The target was a KilA-N domain-containing protein from Enterobacterales.

Target sequence: MANHVMGYGAPKNHSHLAIEGIFVRRDAAGRFCLNDFQRAAGGEERHNPNRWLRSEMAAQLITELTPDMAFAPVDVVRGGINPGTYACKELVYAYAMWISAAFNLKVIRTFDAVQNTMTTLTSDRIQAGVDLSPGLDTT

Starting minibinder sequence: SELSYEELANLIVIAMESFKSGDSKLAEKILQFVYEFSKKNKDEIISIVKSFLKQAKEQGDEYAVEALEYILRLIE

Modelled complex:
Amino acid sequence: MANHVMGYGAPKNHSHLAIEGIFVRRDAAGRFCLNDFQRAAGGEERHNPNRWLRSEMAAQLITELTPDMAFAPVDVVRGGINPGTYACKELVYAYAMWISAAFNLKVIRTFDAVQNTMTTLTSDRIQAGVDLSPGLDTT
Amino acid sequence: SELSYEELANLIVIAMESFKSGDSKLAEKILQFVYEFSKKNKDEIISIVKSFLKQAKEQGDEYAVEALEYILRLIE
């Protein structure tokens, strides 16, 4: 059964992300662990997501995002095996910029690369790019 | 022709996501691509998958563990 490898009924998430060798944690709503981005940026304590979350800019962005989302844009998990600050993609970008422009660009480019690869691999373009010339079954 | 570590790492993530979505046809296409590429970069790909597997286990992400173990068996 094609799904038995993945466990039938597994949570439906958007794409996972890997950056700087860090396999970024996600919660059930598909939000990203900012503490993993902190580690990817060098793991400096001054970059703790809690510091950023208290900023006026973060509060304003959360307010703007909240009406458009089925889940809160951010969730702070204080217990369990994966404590951390979990944020939607838009907040990831804001957090990354707060760290540095260079890190923000890396994060943006990583998300873009994942999306572009998915588009390429799922489109008729992949089939046309293979040129269907091998003569193998091109179903 | 040569993929960066970041590109290769995220190709592996995409393969994992395809299994999660239940799109077996897409997952097979991605793994076929990864397998052909791994013939020239096998040790690097295995290293990346093992690193992600270790991290997924530490995170208690059973879903990711199952997918990454499957991918590892295909390329090892």

Nothing was tested in the laboratory, and all structures and effects on binding are model predictions.

## Step 1: I30V

Binder I30, in helix 2, rested against target L121. With valine there, the design ranked higher and became the reference. V30 kept the contact while the binder moved: its Q55 reached target I22, and its N10 lost a hydrogen bond to the target A18 backbone. The smaller side chain may have allowed a better overall fit.

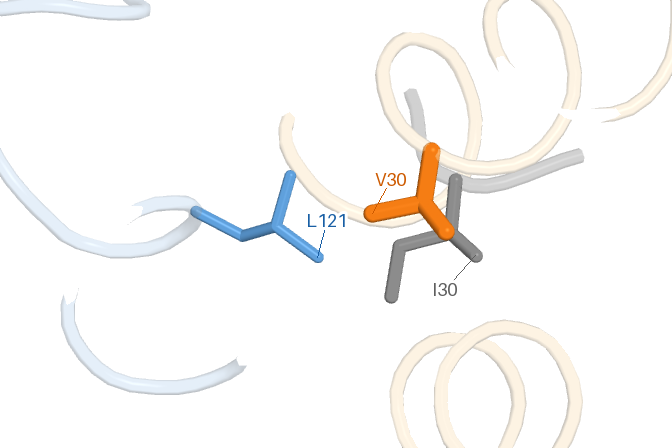
I30V beside target L121, with the old side chain gray, the new one orange and target residues blue. Only one of the repeated predictions is pictured each time, with dashes for its possible hydrogen bonds; a bond that most other predictions lack is treated as absent in the text.

## Step 2: Q55Y, Q59A

Both binder glutamines lay in helix 2. Q55 hydrogen-bonded to the backbone of target G21 and F23, while Q59 bonded to the F23 backbone and contacted target R25 and N82. Computed binding fell sharply, and the changes were dropped. The model could not place this variant reliably. Losing both amides probably undid their backbone bonds, though neither change was isolated.

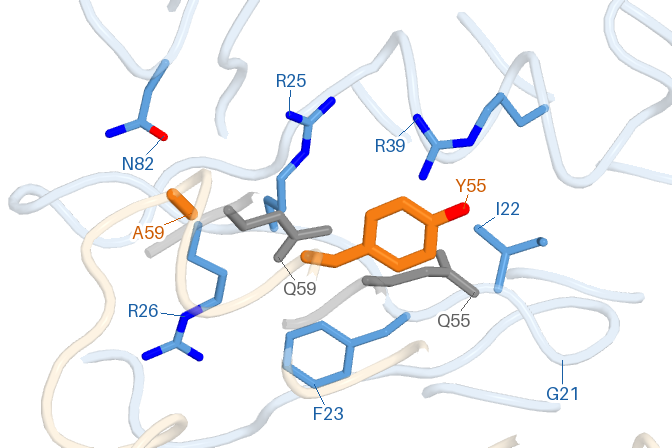
Q55Y and Q59A near target G21, F23, R25 and N82.

## Step 3: F52L, Q59Y

In the starting design, binder F52 had touched target A18 and F23, and Q59 had met F23, R25 and N82. The variant ranked higher and became the reference. L52 contacted only F23. Y59 retained the glutamine's interactions, lay against F23 and added a hydrogen bond to target R39, while binder N10 regained its bond to A18. Tyrosine's ring and hydroxyl plausibly suited this mixed aromatic and polar patch, but L52 may also have contributed.

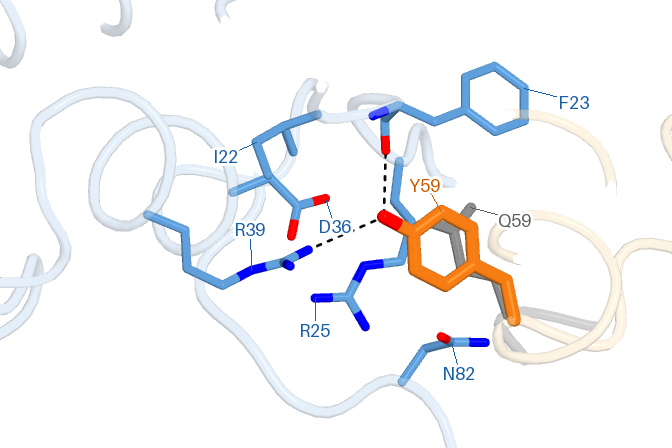
Q59Y among target F23, R25, R39 and N82.

## Step 4: K25R

Binder K25, in helix 2, had no lasting contact with the target. Computed binding was essentially unchanged, and lysine stayed. Although the binder moved, arginine found no steady partner either, as might be expected of a like-charged swap away from the interface.

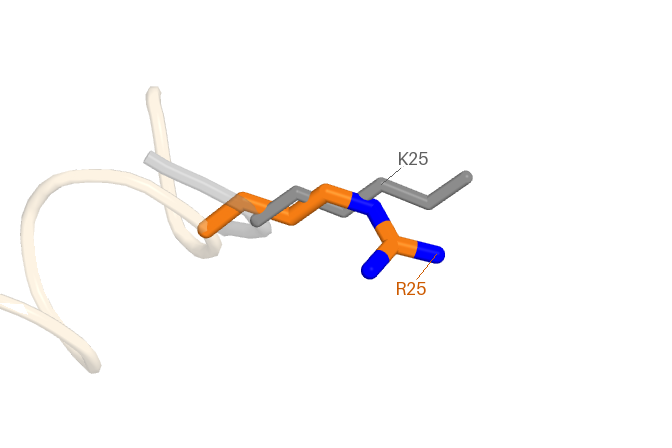
K25R, with no target residue near enough to be drawn.

## Step 5: E17D

Binder E17, in helix 1, leaned against target H16. The aspartate variant was predicted to bind more tightly and became the reference. D17 contacted target S15 and H16 and hydrogen-bonded to both the backbone and side chain of H16. Being one methylene shorter apparently positioned the carboxylate better against this loop.

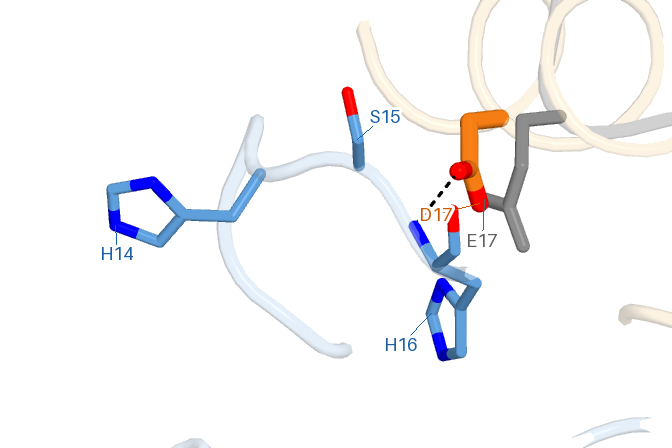
E17D beside target H14, S15 and H16.

## Step 6: S1A, A9M, K20L, L52A

Binder S1 had no target partner, A9 grazed target A18, K20 contacted P11, and L52 lay against F23. The design ranked lower and was set aside. M9 reached target A18 and G21, but L20 only brushed M6 and A52 nearly lost F23. Reduced contact at binder positions 20 and 52 may have outweighed the methionine's gain.

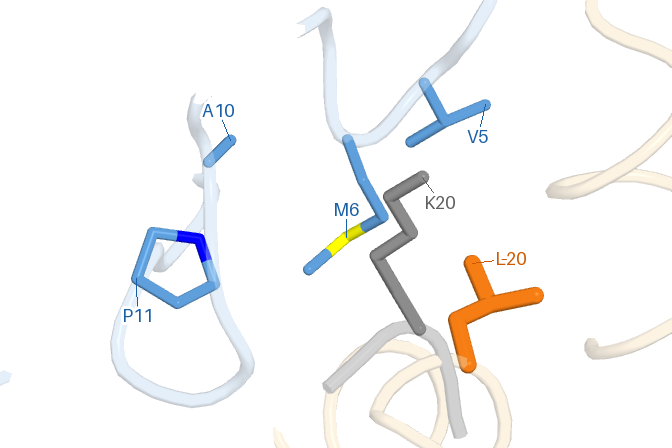
K20L near target M6 and P11.

## Step 7: Y63D

Binder Y63, in helix 3, made glancing contact with target V5. The ranking was much the same, so the reference was retained. D63 had no persistent partner, suggesting that the ring had contributed little.

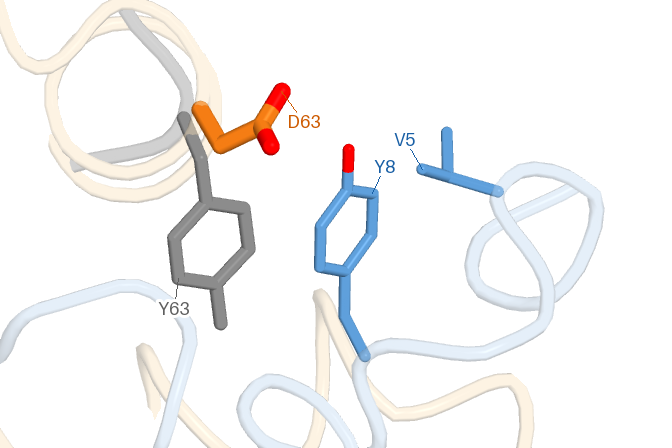
Y63D near target V5 and Y8.

## Step 8: I14L

Binder I14, in helix 1, sat against V114, T117 and M118 on a target helix. Computed binding hardly moved, and isoleucine was kept. L14 retained only M118, so this patch seemed to tolerate a differently branched hydrophobic residue even with less contact.

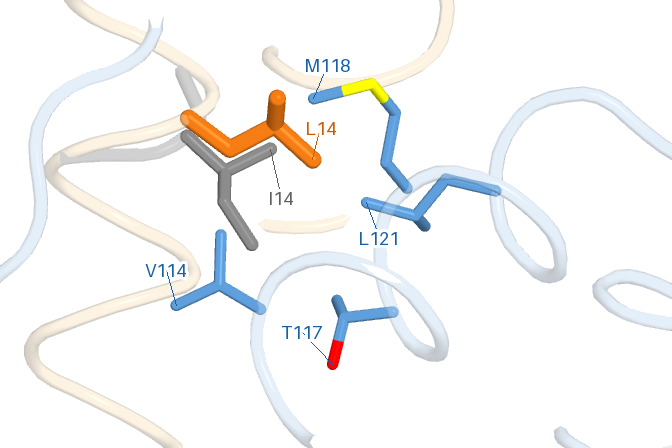
I14L facing target V114, T117 and M118.

## Step 9: Y5F, K25R

Binder Y5, in helix 1, skimmed target G21, and K25 had no partner. This pair ranked level with the reference and was not adopted. F5 still skimmed G21, and R25 just reached target Q127. Both positions appeared too peripheral for conservative changes to matter.

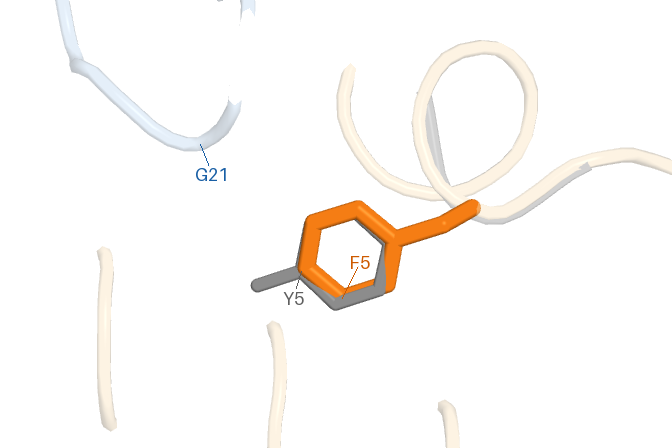
Y5F beside target G21.

## Step 10: V13Q, Q55V

Binder V13, in helix 1, contacted target H16, while Q55 lay along I22 and F23 and bonded to the G21 and F23 backbone. The variant was predicted to bind far more weakly and was discarded. No dependable complex emerged. Valine could not reproduce the side-chain hydrogen bonds of Q55, and a polar residue at position 13 may have added to the cost.

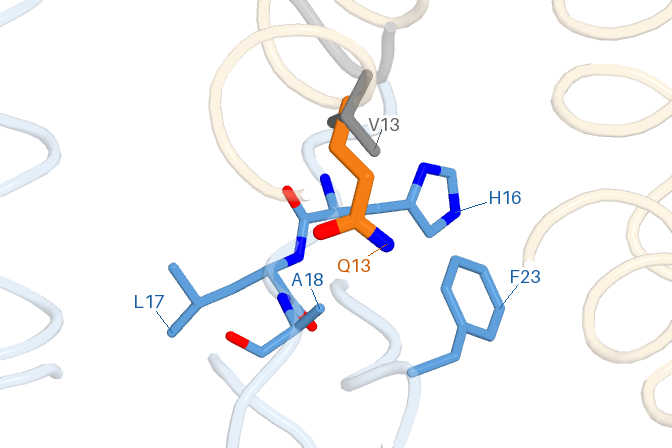
V13Q near target H16, L17, A18 and F23.

## Step 11: E6R, V13L, D61M, E66K

Binder E6, in helix 1, contacted target I19, bonded to the E20 backbone and formed a salt bridge with K106, though it lay near the like charge of E20. Binder V13 touched H16, D61 brushed Y8 and F23, and E66 had no partner. Computed binding stayed about level, leaving the reference in place. R6 formed a salt bridge with target E20, L13 spread across H16, L17, A18 and F23, and M61 met H16 and F23, while K66 remained free. These gains may merely have offset the lost E6 interactions.

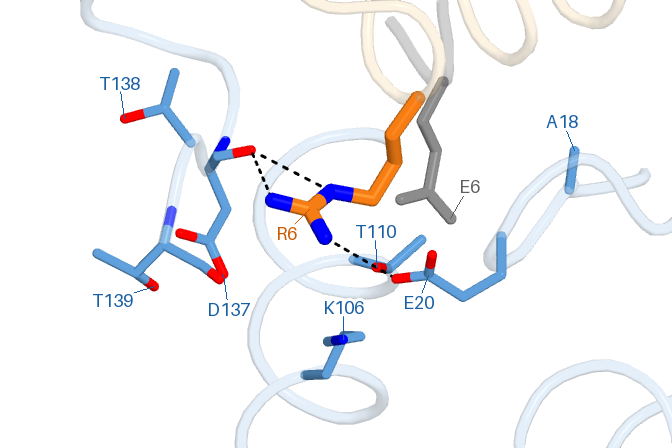
E6R near target E20, K106 and T110.

## Step 12: E6N

This change removed the charge of binder E6, which lay near both K106 and E20 of the target. The design ranked no differently and was not carried forward. N6 kept the E20 backbone bond and hydrogen-bonded to target T110. Losing the salt bridge was perhaps balanced by relief from repulsion.

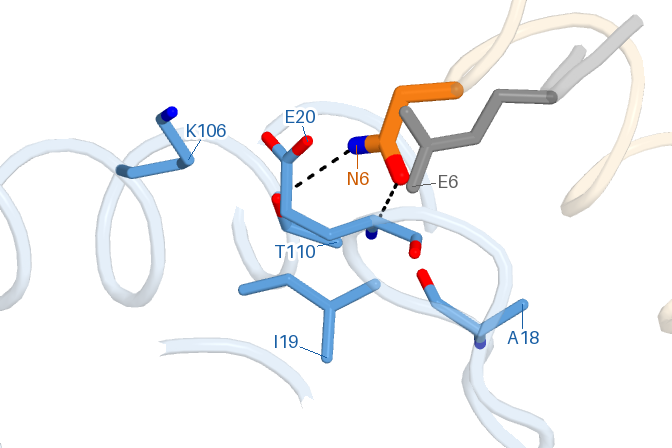
E6N among target I19, E20, K106 and T110.

## Step 13: K29Q, F37T, Y59S, Y63M

Binder Y59 engaged target F23, R25, R39 and N82. Binder K29 grazed L121 and S123, Y63 grazed V5, and F37 had no target contact. Computed binding dropped steeply, and the reference stood. S59 kept R25 and the main-chain bond to N82 but lost F23 and R39, and the other new residues had no steady partners. Binder A64 also left F23. Removal of Y59 was the likeliest cause, although F37T could have disturbed the binder's fold.

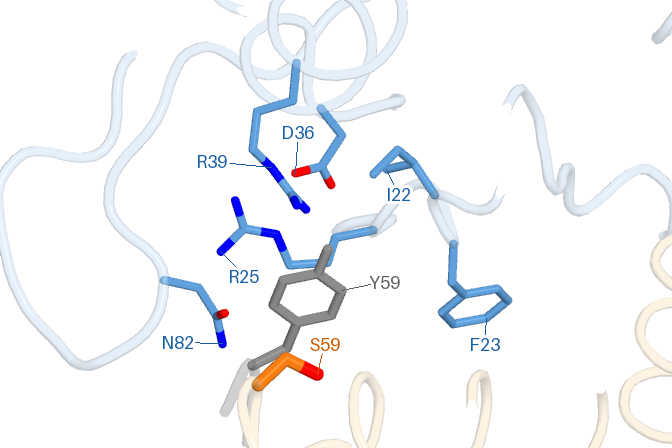
Y59S near target F23, R25, R39 and N82.

## Step 14: D17E, E36Q, Y63W, E66K

Binder D17 hydrogen-bonded to target H16 and touched S15. Binder Y63 brushed V5, while E36 and E66 had no partners. Weaker binding was predicted, and none of the changes was kept. E17 still touched H16 but lost the hydrogen bonds, and the other three made no lasting contact. Together with step 5, this pointed to a preference for the shorter acid.

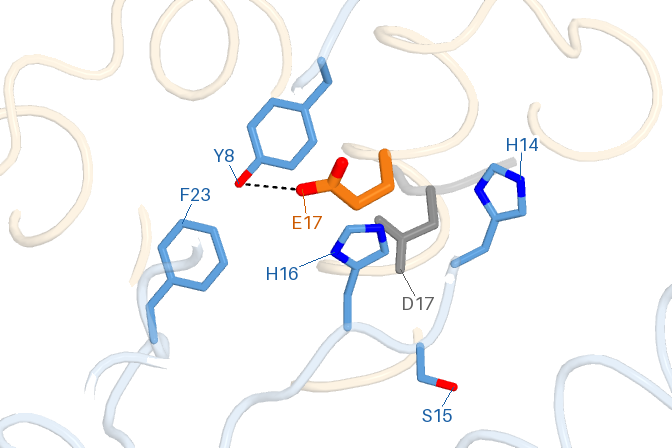
D17E beside target S15 and H16.

## Step 15: K25R, V34I, Y63D, L68F

Of these binder residues in helices 2 and 3, only Y63 touched the target, marginally at V5. Computed binding went up, and the variant became the reference. F68 reached target F23, and binder V13 gained L17 and F23 as the binder resettled. R25 grazed target T122, while I34 and D63 had no partners. Since K25R and Y63D had each been neutral alone, the new aromatic contact was a plausible cause, though an internal effect of V34I could not be excluded.

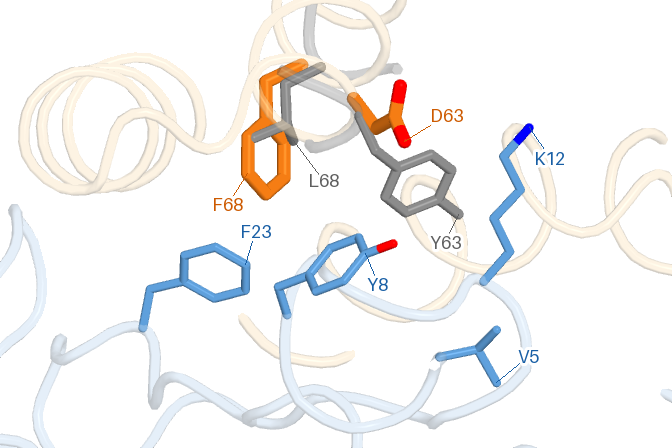
Y63D and L68F with target V5, Y8, K12 and F23.

## Step 16: A9Y, F33Y, Q55F, A64V

Binder Q55 bonded to the target backbone at G21 and F23, A64 sat against F23, A9 grazed A18, and F33 had no steady partner. The design ranked far lower and was dropped. Its placement on the target was uncertain. Phenylalanine lacked the hydrogen-bonding amide of Q55, and larger residues at positions 9 and 64 may have crowded the interface.

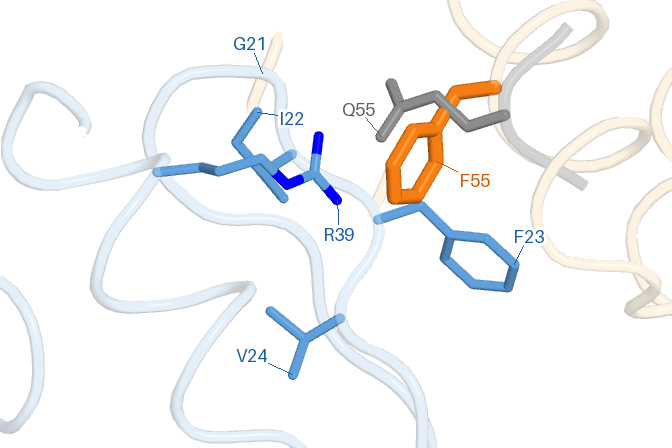
Q55F overlaid on the reference complex near target G21, I22 and F23.

## Step 17: S4T, E6N

Binder S4, in the N-terminal loop, had no partner, while E6 engaged target I19, E20, K106 and T110. Predicted affinity was similar, and the reference was unchanged. T4 stayed free, and N6 held the hydrogen bonds to the E20 backbone and T110. As in step 12, the salt bridge appeared dispensable.

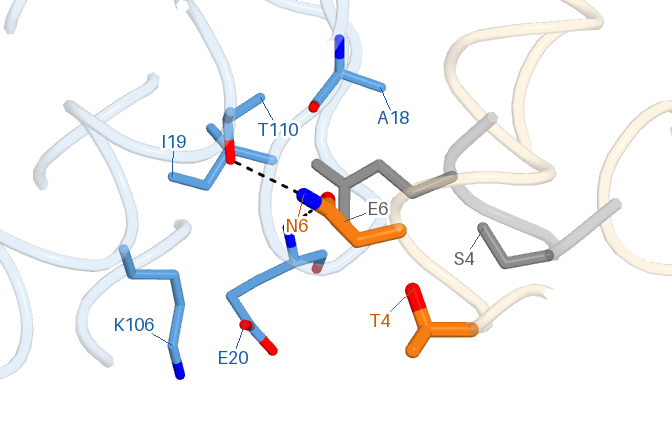
E6N and S4T, shown with target E20, K106 and T110.

## Step 18: E6R, K29G, Y59E, D61V

Binder E6 lay by target E20 and K106, K29 bonded to the L121 backbone, Y59 engaged F23, R25, R39 and N82, and D61 brushed F23. A large fall in computed binding followed, and the changes were abandoned. The model found no convincing arrangement of the two chains. Glutamate might have complemented the target's arginines but lacked the tyrosine ring, and glycine may have destabilized helix 2. Their effects could not be separated.

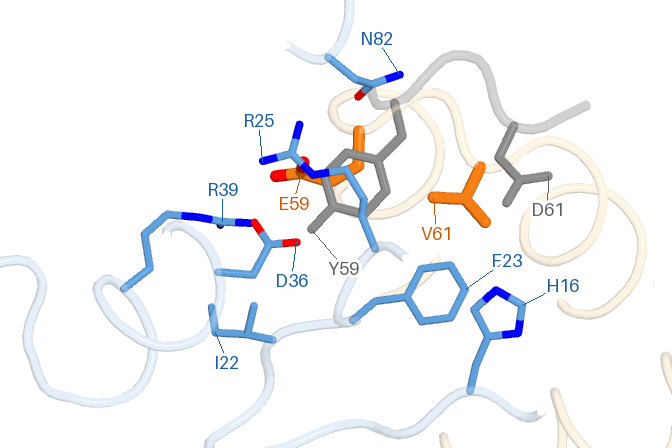
Y59E and D61V overlaid on the reference complex near target F23, R25 and R39.

## Step 19: E6D, M16S, D17E, R25K

Binder E6 engaged target I19, E20, K106 and T110, M16 covered H16 and F23, D17 contacted S15 and bonded to H16, and R25 grazed T122. The variant ranked lower and was not kept. D6 added a bond to the target G21 backbone but lost K106 and T110. S16 and K25 had no partners, and E17 lost S15 and the H16 backbone bond. Poorer coverage around target H16 was a likely reason.

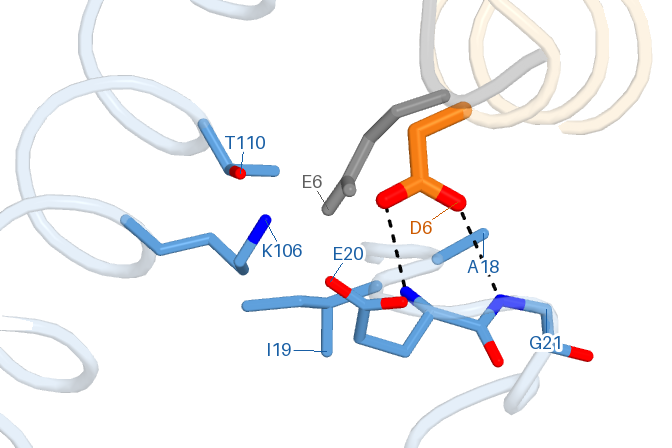
E6D near target I19, E20, G21 and K106.

## What the predictions favored

The design from step 15 was the best overall. It carried E17D, K25R, I30V, V34I, F52L, Q59Y, Y63D and L68F, ranked far higher than the start, and had a confidently predicted interface.

Final sequence: SELSYEELANLIVIAMDSFKSGDSRLAEKVLQFIYEFSKKNKDEIISIVKSLLKQAKEYGDEDAVEAFEYILRLIE

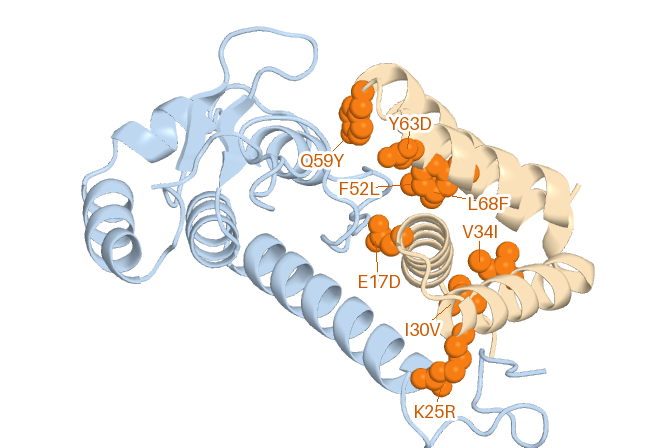
The final complex, with the target pale blue, the binder pale orange and side chains that differ from the start as orange spheres.

The predictions favored surrounding target F23 with nonpolar or aromatic side chains, here binder V13, M16, L52, Y59, A64 and F68, while hydrogen-bonding to the backbone of the same target loop. Binder D17 did so at H16, N10 at A18, Q55 at G21 and F23, and Y59 at F23, with a further bond to R39. On the target helix spanning V114 to T122, aliphatic residues at binder positions 14, 26 and 30 supplied the main contacts, with valine preferred to isoleucine at 30. Position 6 tolerated an acid or an amide, and positions 25 and 63 seemed to matter little.

The predictions argued against lengthening binder D17, stripping side chains from around target F23, and replacing binder Q55 or Y59. Every variant lacking Q55, or giving up Y59, ranked far lower, although each carried other changes too.